Mutations in a nanobody directed at the copper chaperone PCu(A)C

The target is the copper chaperone PCu(A)C from Pseudomonadota: MKALVATAFLASAASLPAWAANVSVTDAWARATMPGQKVSAAYMQIRTDAPARLLSATSPVVPRVEVHEMKMDAGVMRMRQLQAVDLPAGKTVSLEPGGLHIMLMNLPKPIAAGDVIPLTLVIESGGVQQTVEVKAEARAPGKGTMHGH

The starting nanobody, numbered sequentially like the target, is: QVQLVESGGGLVQTGDSLRLSCAASGRTSSIWAMGWFRQAPGKERELVAAILILDGHTYYADFAKGRFTISRDNAKNMLYLRMSSLKPEDTAVYYCAALVISVTGTKFRTYQYWGQGTQVTVSS

Predicted starting complex, target first:
Amino acid sequence: MKALVATAFLASAASLPAWAANVSVTDAWARATMPGQKVSAAYMQIRTDAPARLLSATSPVVPRVEVHEMKMDAGVMRMRQLQAVDLPAGKTVSLEPGGLHIMLMNLPKPIAAGDVIPLTLVIESGGVQQTVEVKAEARAPGKGTMHGH
Amino acid sequence: QVQLVESGGGLVQTGDSLRLSCAASGRTSSIWAMGWFRQAPGKERELVAAILILDGHTYYADFAKGRFTISRDNAKNMLYLRMSSLKPEDTAVYYCAALVISVTGTKFRTYQYWGQGTQVTVSS
């Protein structure tokens, strides 16, 4: 739209571009597995400069990758697969333990602390899809605790 | 499949502490979360506490906050509930439960595997 000239400045809010949003991913990491575990998760912070949606994630080293939400529903913890995650313009969306996360399933081998899990995100904005490459470094499993003997 | 066996219940007095244990065995490789539930006579089963196995994130029912601690020994496939400052209203059968993620995804998941329960009785 040429009319953005419109805008002599004043029209700087006239419309969002029809092209891909600028996507920033920070703090990407994965959970290292315990012996015998065939599932894990990856986490990150996602920010976009235009309204967008995370549609899916894939990895060349993980056979099955799904985007999930964990939440408490009527006092019961529930988890579900999501078909998309909304990414409001200018807001950081957190994928974090106990909330939104990328599930890593059917793992062919253990994930060790320090391993790097390559992920490809598919993000849609304004009807345009783009891919975003992310490297999630694995961190040690959450602590087991030796309580109350 | 997954088997869960609770232990550590018993009769205690108000103000006492007690630790419940749950041994998990079988196909534990896809356990995502474990939890403790309780059911008093004539009441519905309710969540006490839950833990995400790999990241250690915990959840507590309001009545449990500050008094109960859920924990797991990942190497031993053991889940624990340490209960302190016990009250008569904590009297219930306590159940261990596991949420398993299979390679065949589902739209919604909640706890699929349950132990037989262990009785906790708190006398005044």

All structures and binding effects described here are computed predictions, not measurements.

The nanobody mutant Leu54Tyr + Asp55Met is predicted to bind far more weakly than the starting design, which remains the current lead. In CDR2, Leu54 lies against target Gln37, Val39 and Ser40 and makes a backbone hydrogen bond to Arg31, while Asp55 hydrogen-bonds to target Tyr43. Tyrosine may be too bulky, and methionine cannot replace a carboxylate, but the mutant has no reliable pose to confirm either idea.

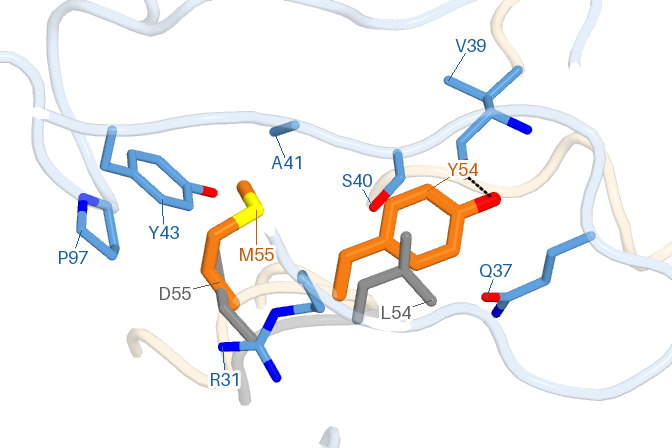
Leu54Tyr + Asp55Met near target Arg31, Ser40 and Tyr43, with old side chains gray, new ones orange and target residues blue. Only one of the repeated predictions is pictured each time, with dashes for its possible hydrogen bonds; the description keeps to bonds found in a majority of the models.

Gly105Thr + Arg109Glu scores below the current lead. In CDR3, position 105 trades a faint contact with target Glu66 for one with Gln81, and position 109 keeps its backbone hydrogen bond with target Met79. These contacts do not explain the decline, although the charge reversal could contribute.

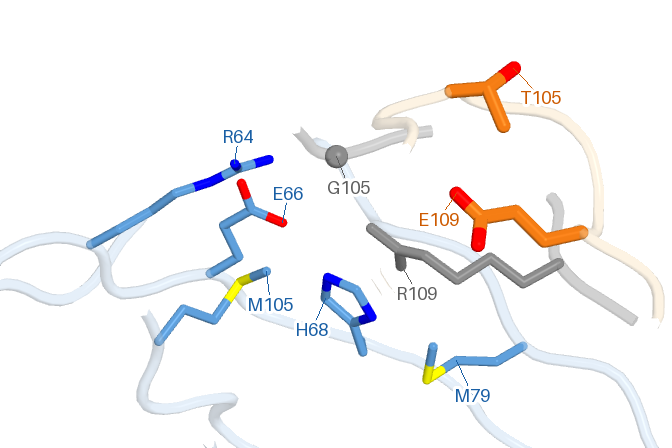
Gly105Thr + Arg109Glu near target Arg64, Glu66 and Met79.

Leu54Lys + Leu99Phe is a far poorer predicted binder than the current lead. It cannot be placed confidently on the target. Lysine may be costly to bury where Leu54 meets target Val39, and phenylalanine may crowd the spot where Leu99 grazes target Met77 and Met79.

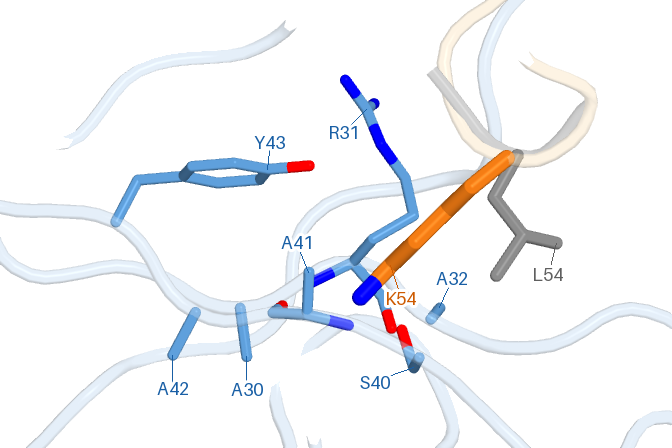
Leu54Lys, laid onto the earlier design's pose, near target Arg31, Ser40 and Tyr43.

With Ser29Phe + Ser30Asn + Ala33Ile + Asp55Asn, predicted affinity decreases. In the current lead, Ser29 pairs backbones with target Lys38, Ser30 has no steady partner, and Ala33 brushes target Met77. Added bulk in CDR1 or loss of the Asp55 charge beside target Tyr43 could be responsible, but the pose is uncertain.

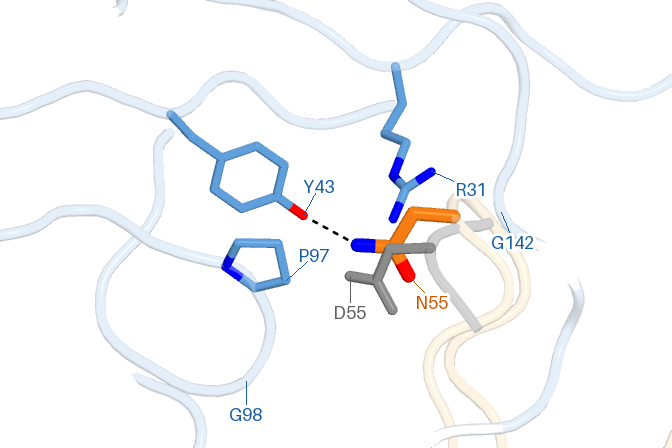
Asp55Asn near target Arg31, Tyr43 and Pro97.

Gly56Lys + Thr110Gln is predicted to be harmful. Thr110 hydrogen-bonds to the backbone of target Met77, whereas the longer glutamine rests on Arg78 instead. Lys56 only skims target Gly144 and Thr145. The lost bond may outweigh new packing of binder Ala50 and Tyr59 against target methionines.

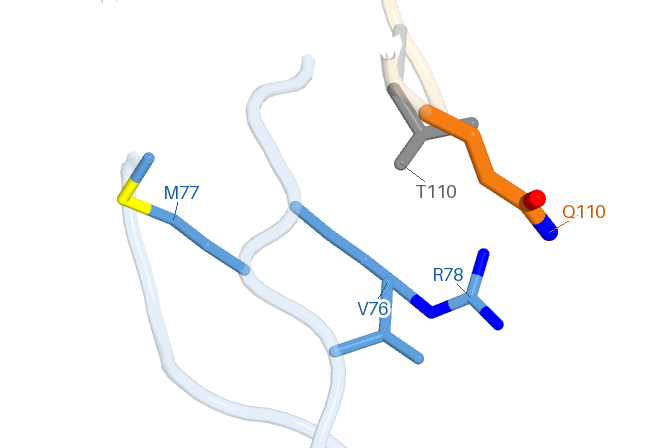
Thr110Gln near target Val76, Met77 and Arg78.

Ser29Tyr + Ile53Val + Leu54Lys + Ile101Val scores far below the current lead. No dependable pose emerges. Both mutants carrying Lys54 fare this way, which suggests that a charge is unwelcome at that packed position, although neither isolates it.

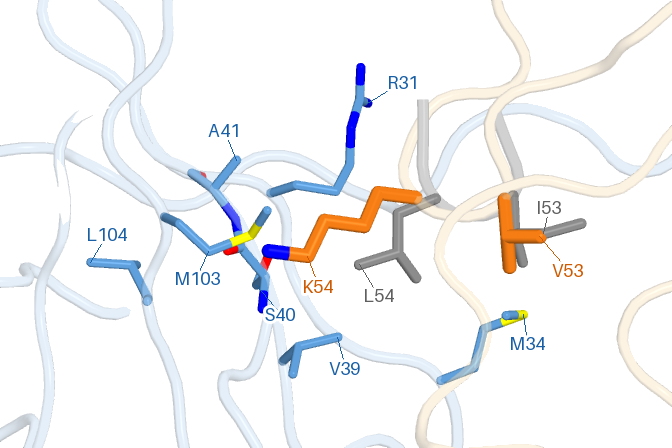
Ile53Val + Leu54Lys, laid onto the earlier design's pose, near target Arg31, Met34 and Val39.

Trp32Ser + Thr110Phe is predicted to bind more weakly. The large Trp32 ring in CDR1 spans target Val39, Ser40, Met79, His101 and Met103, of which serine retains only Met79. Phe110 leans on target Val76 and Arg78 but lacks the hydroxyl that bonded to Met77. New methionine contacts from binder Leu52 and Leu54 apparently do not compensate.

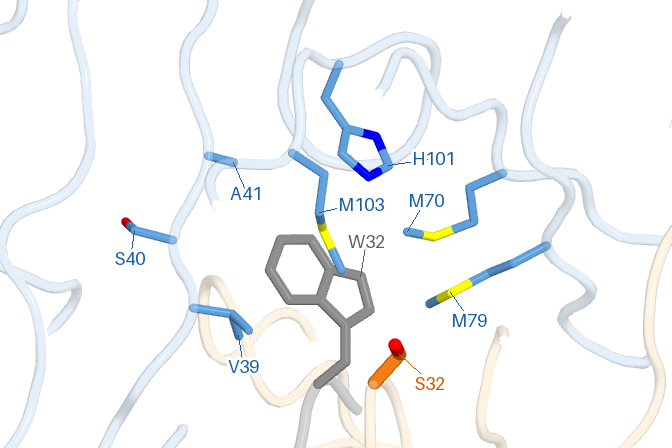
Trp32Ser near target Val39, Met79, His101 and Met103.

Predicted affinity decreases sharply with Trp32Tyr + Gly105Ala. No binding mode is confidently assigned. A smaller, hydroxyl-bearing ring may suit the target's methionine-rich surface less well than tryptophan, or alanine may restrict a CDR3 conformation that glycine allows.

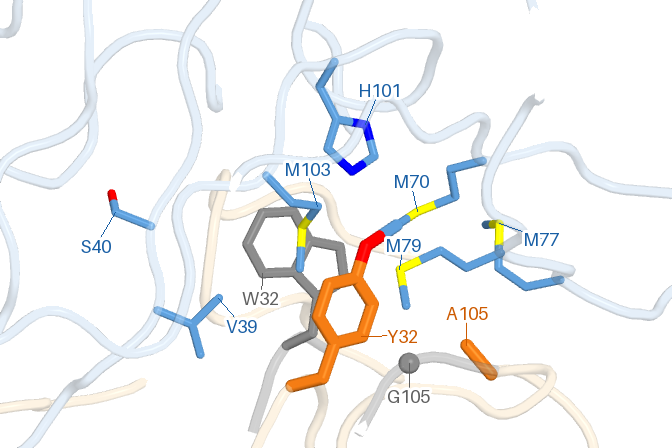
Trp32Tyr + Gly105Ala with target Met70, Met79, His101 and Met103.

Phe108Ile + Arg109Thr is a poorer predicted binder than the current lead. The packing of Phe108 against target Arg80 gives way to glancing contacts, while the backbone bond from position 109 to target Met79 persists. Reduced packing along this target strand is one possible cause.

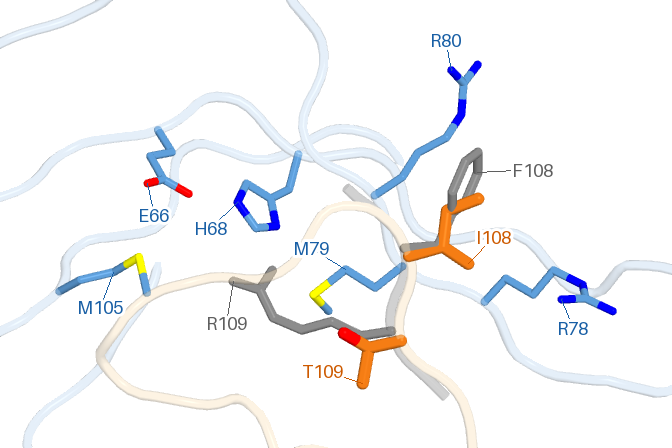
Phe108Ile + Arg109Thr near target Arg78, Met79 and Arg80.

Ser30Asn + His57Tyr is predicted to bind more tightly and becomes the current lead. Unlike serine, Asn30 reaches target Val39, a contact that Trp32 gives up. His57 lay against target Gly98, whereas Tyr57 only grazes Gly98 and Thr145 in this model. The gain may come from Asn30 or from adjustments elsewhere, as Leu54 settles against target Arg31 and CDR3 engages target Gln81 and Gln83.

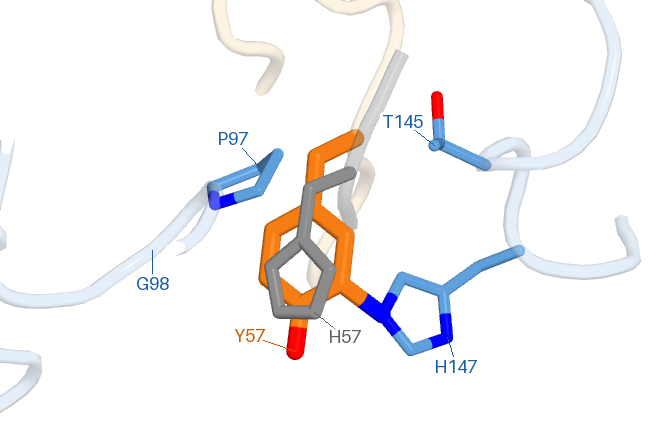
His57Tyr near target Pro97, Gly98 and Thr145.

Ile101Val + Arg109Tyr scores above the current lead, and both mutations are carried forward. Val101 keeps target Met103 and Met105 but exchanges Met79 for Val39. Tyr109 preserves the backbone bond with target Met79 and also packs against that residue. Aromatic rings pair well with methionine, so the two changes may be complementary. Binder Tyr59 and Arg72 gain hydrogen bonds to the target backbone, while the recently formed contacts with target Gln81 and Gln83 disappear.

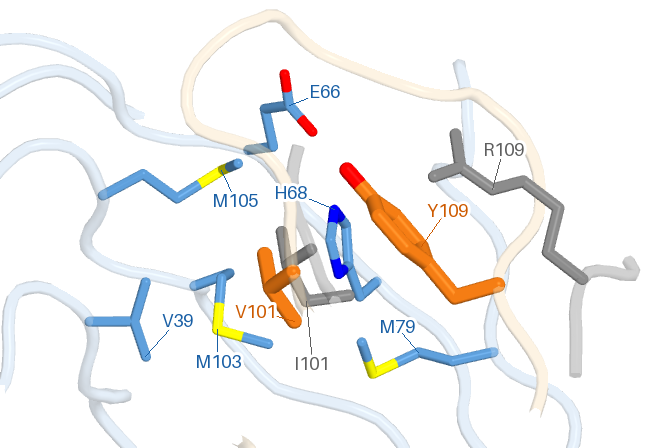
Ile101Val + Arg109Tyr near target Val39, Met79, Met103 and Met105.

Leu54Val + Tyr57Asn is predicted to be harmful. In the current lead, Leu54 contacts target Thr33, Met34 and Ser40 and pairs backbones with Gly142, and Tyr57 now covers target Pro97 and Gly98. Val54 meets only target Arg31 and Ser40, Asn57 finds no steady partner, and Asp55 loses its hold on target Tyr43 and Pro97. The shorter side chains appear to loosen CDR2.

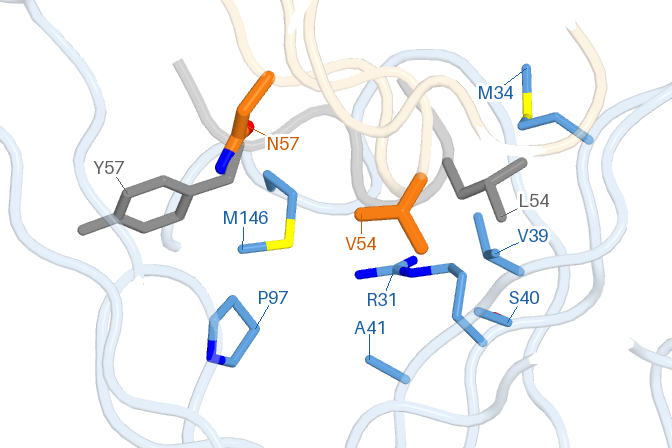
Leu54Val + Tyr57Asn near target Arg31, Met34, Ser40 and Pro97.

Trp32Leu + Tyr57Asn + Thr58Ile + Thr110Phe is predicted to bind far more weakly than the current lead. Leu32 retains target Met79 and Met103 but loses Ser40, Ala41 and Met70. Asn57 scarcely reaches target Pro97 and Gly98, and Phe110 swaps the bond to target Met77 for contact with Val76. These losses probably accumulate, despite Ile58 settling on target Thr145.

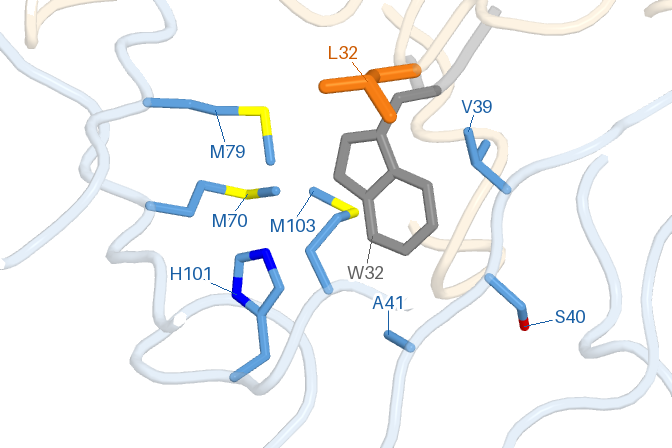
Trp32Leu near target Ser40, Ala41, Met70, Met79 and Met103.

Asn30Glu + Tyr57Ser scores below the current lead. Glu30 leaves target Val39 and merely brushes Gln37, and Ser57 gives up target Pro97 and Gly98. A charge beside valine and the removal of a ring from proline are both plausible penalties.

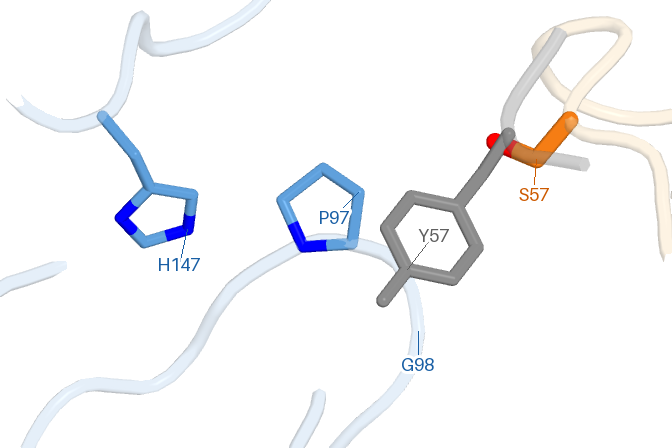
Tyr57Ser near target Pro97, Gly98 and His147.

With Ile53Val + Val103Asp + Phe108Ser + Tyr111Phe, predicted affinity increases, and all four mutations are kept. Position 103 exchanges packing against target Asn106 for a backbone hydrogen bond to Arg64, whose positive charge may also favor aspartate. Val53 lightly touches target Met34 and Gln37, and Phe111 keeps target Met77 but loses Val76. Ser108 makes only faint contact with target Arg80, so a ring at 108 appears dispensable in this background.

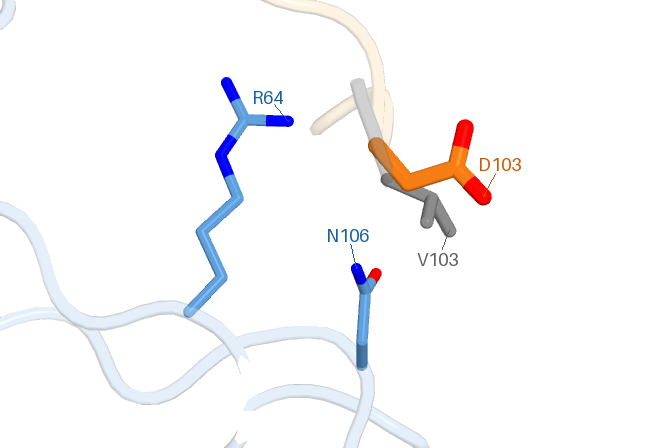
Val103Asp near target Arg64 and Asn106.

This mutant is the best design overall and a far better predicted binder than the starting nanobody: QVQLVESGGGLVQTGDSLRLSCAASGRTSNIWAMGWFRQAPGKERELVAAILVLDGYTYYADFAKGRFTISRDNAKNMLYLRMSSLKPEDTAVYYCAALVVSDTGTKSYTFQYWGQGTQVTVSS

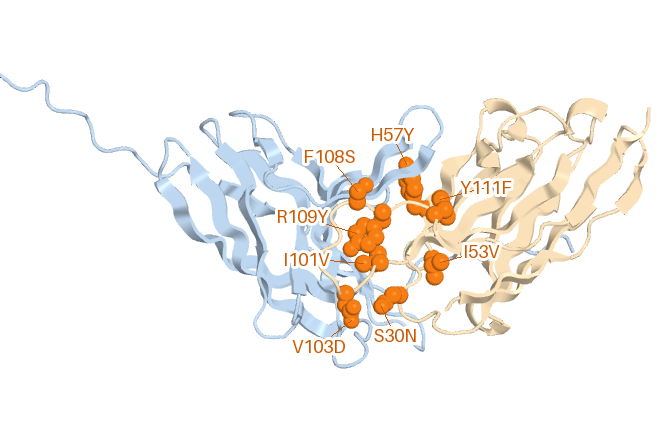
The final complex, with the target pale blue, the binder pale orange and side chains that differ from the start as orange spheres.

The final interface is modelled with confidence, but because mutations were always combined, preferences at single positions are inferences. The predictions favor hydrophobic and aromatic cover for the target's methionines: binder Trp32 on Met79 and Met103, Tyr109 on Met79, Val101 on Met105, Leu47 and Tyr59 on Met72, and Phe111 on Met77. In CDR2 they favor leucine at 54, an aromatic ring at 57 over target Pro97 and Gly98, and aspartate at 55, which bonds to target Tyr43 and forms a salt bridge with Arg31. They also favor a neutral Asn30 beside target Val39, possibly Asp103 near target Arg64, and backbone pairing of binder positions 29, 107 and 109 with target Lys38, Gln81 and Met79, respectively. They disfavor designs that shrink Trp32, put lysine, tyrosine or valine at 54, remove the charge at 55, place a small polar residue at 57, or replace Thr110 with a larger side chain.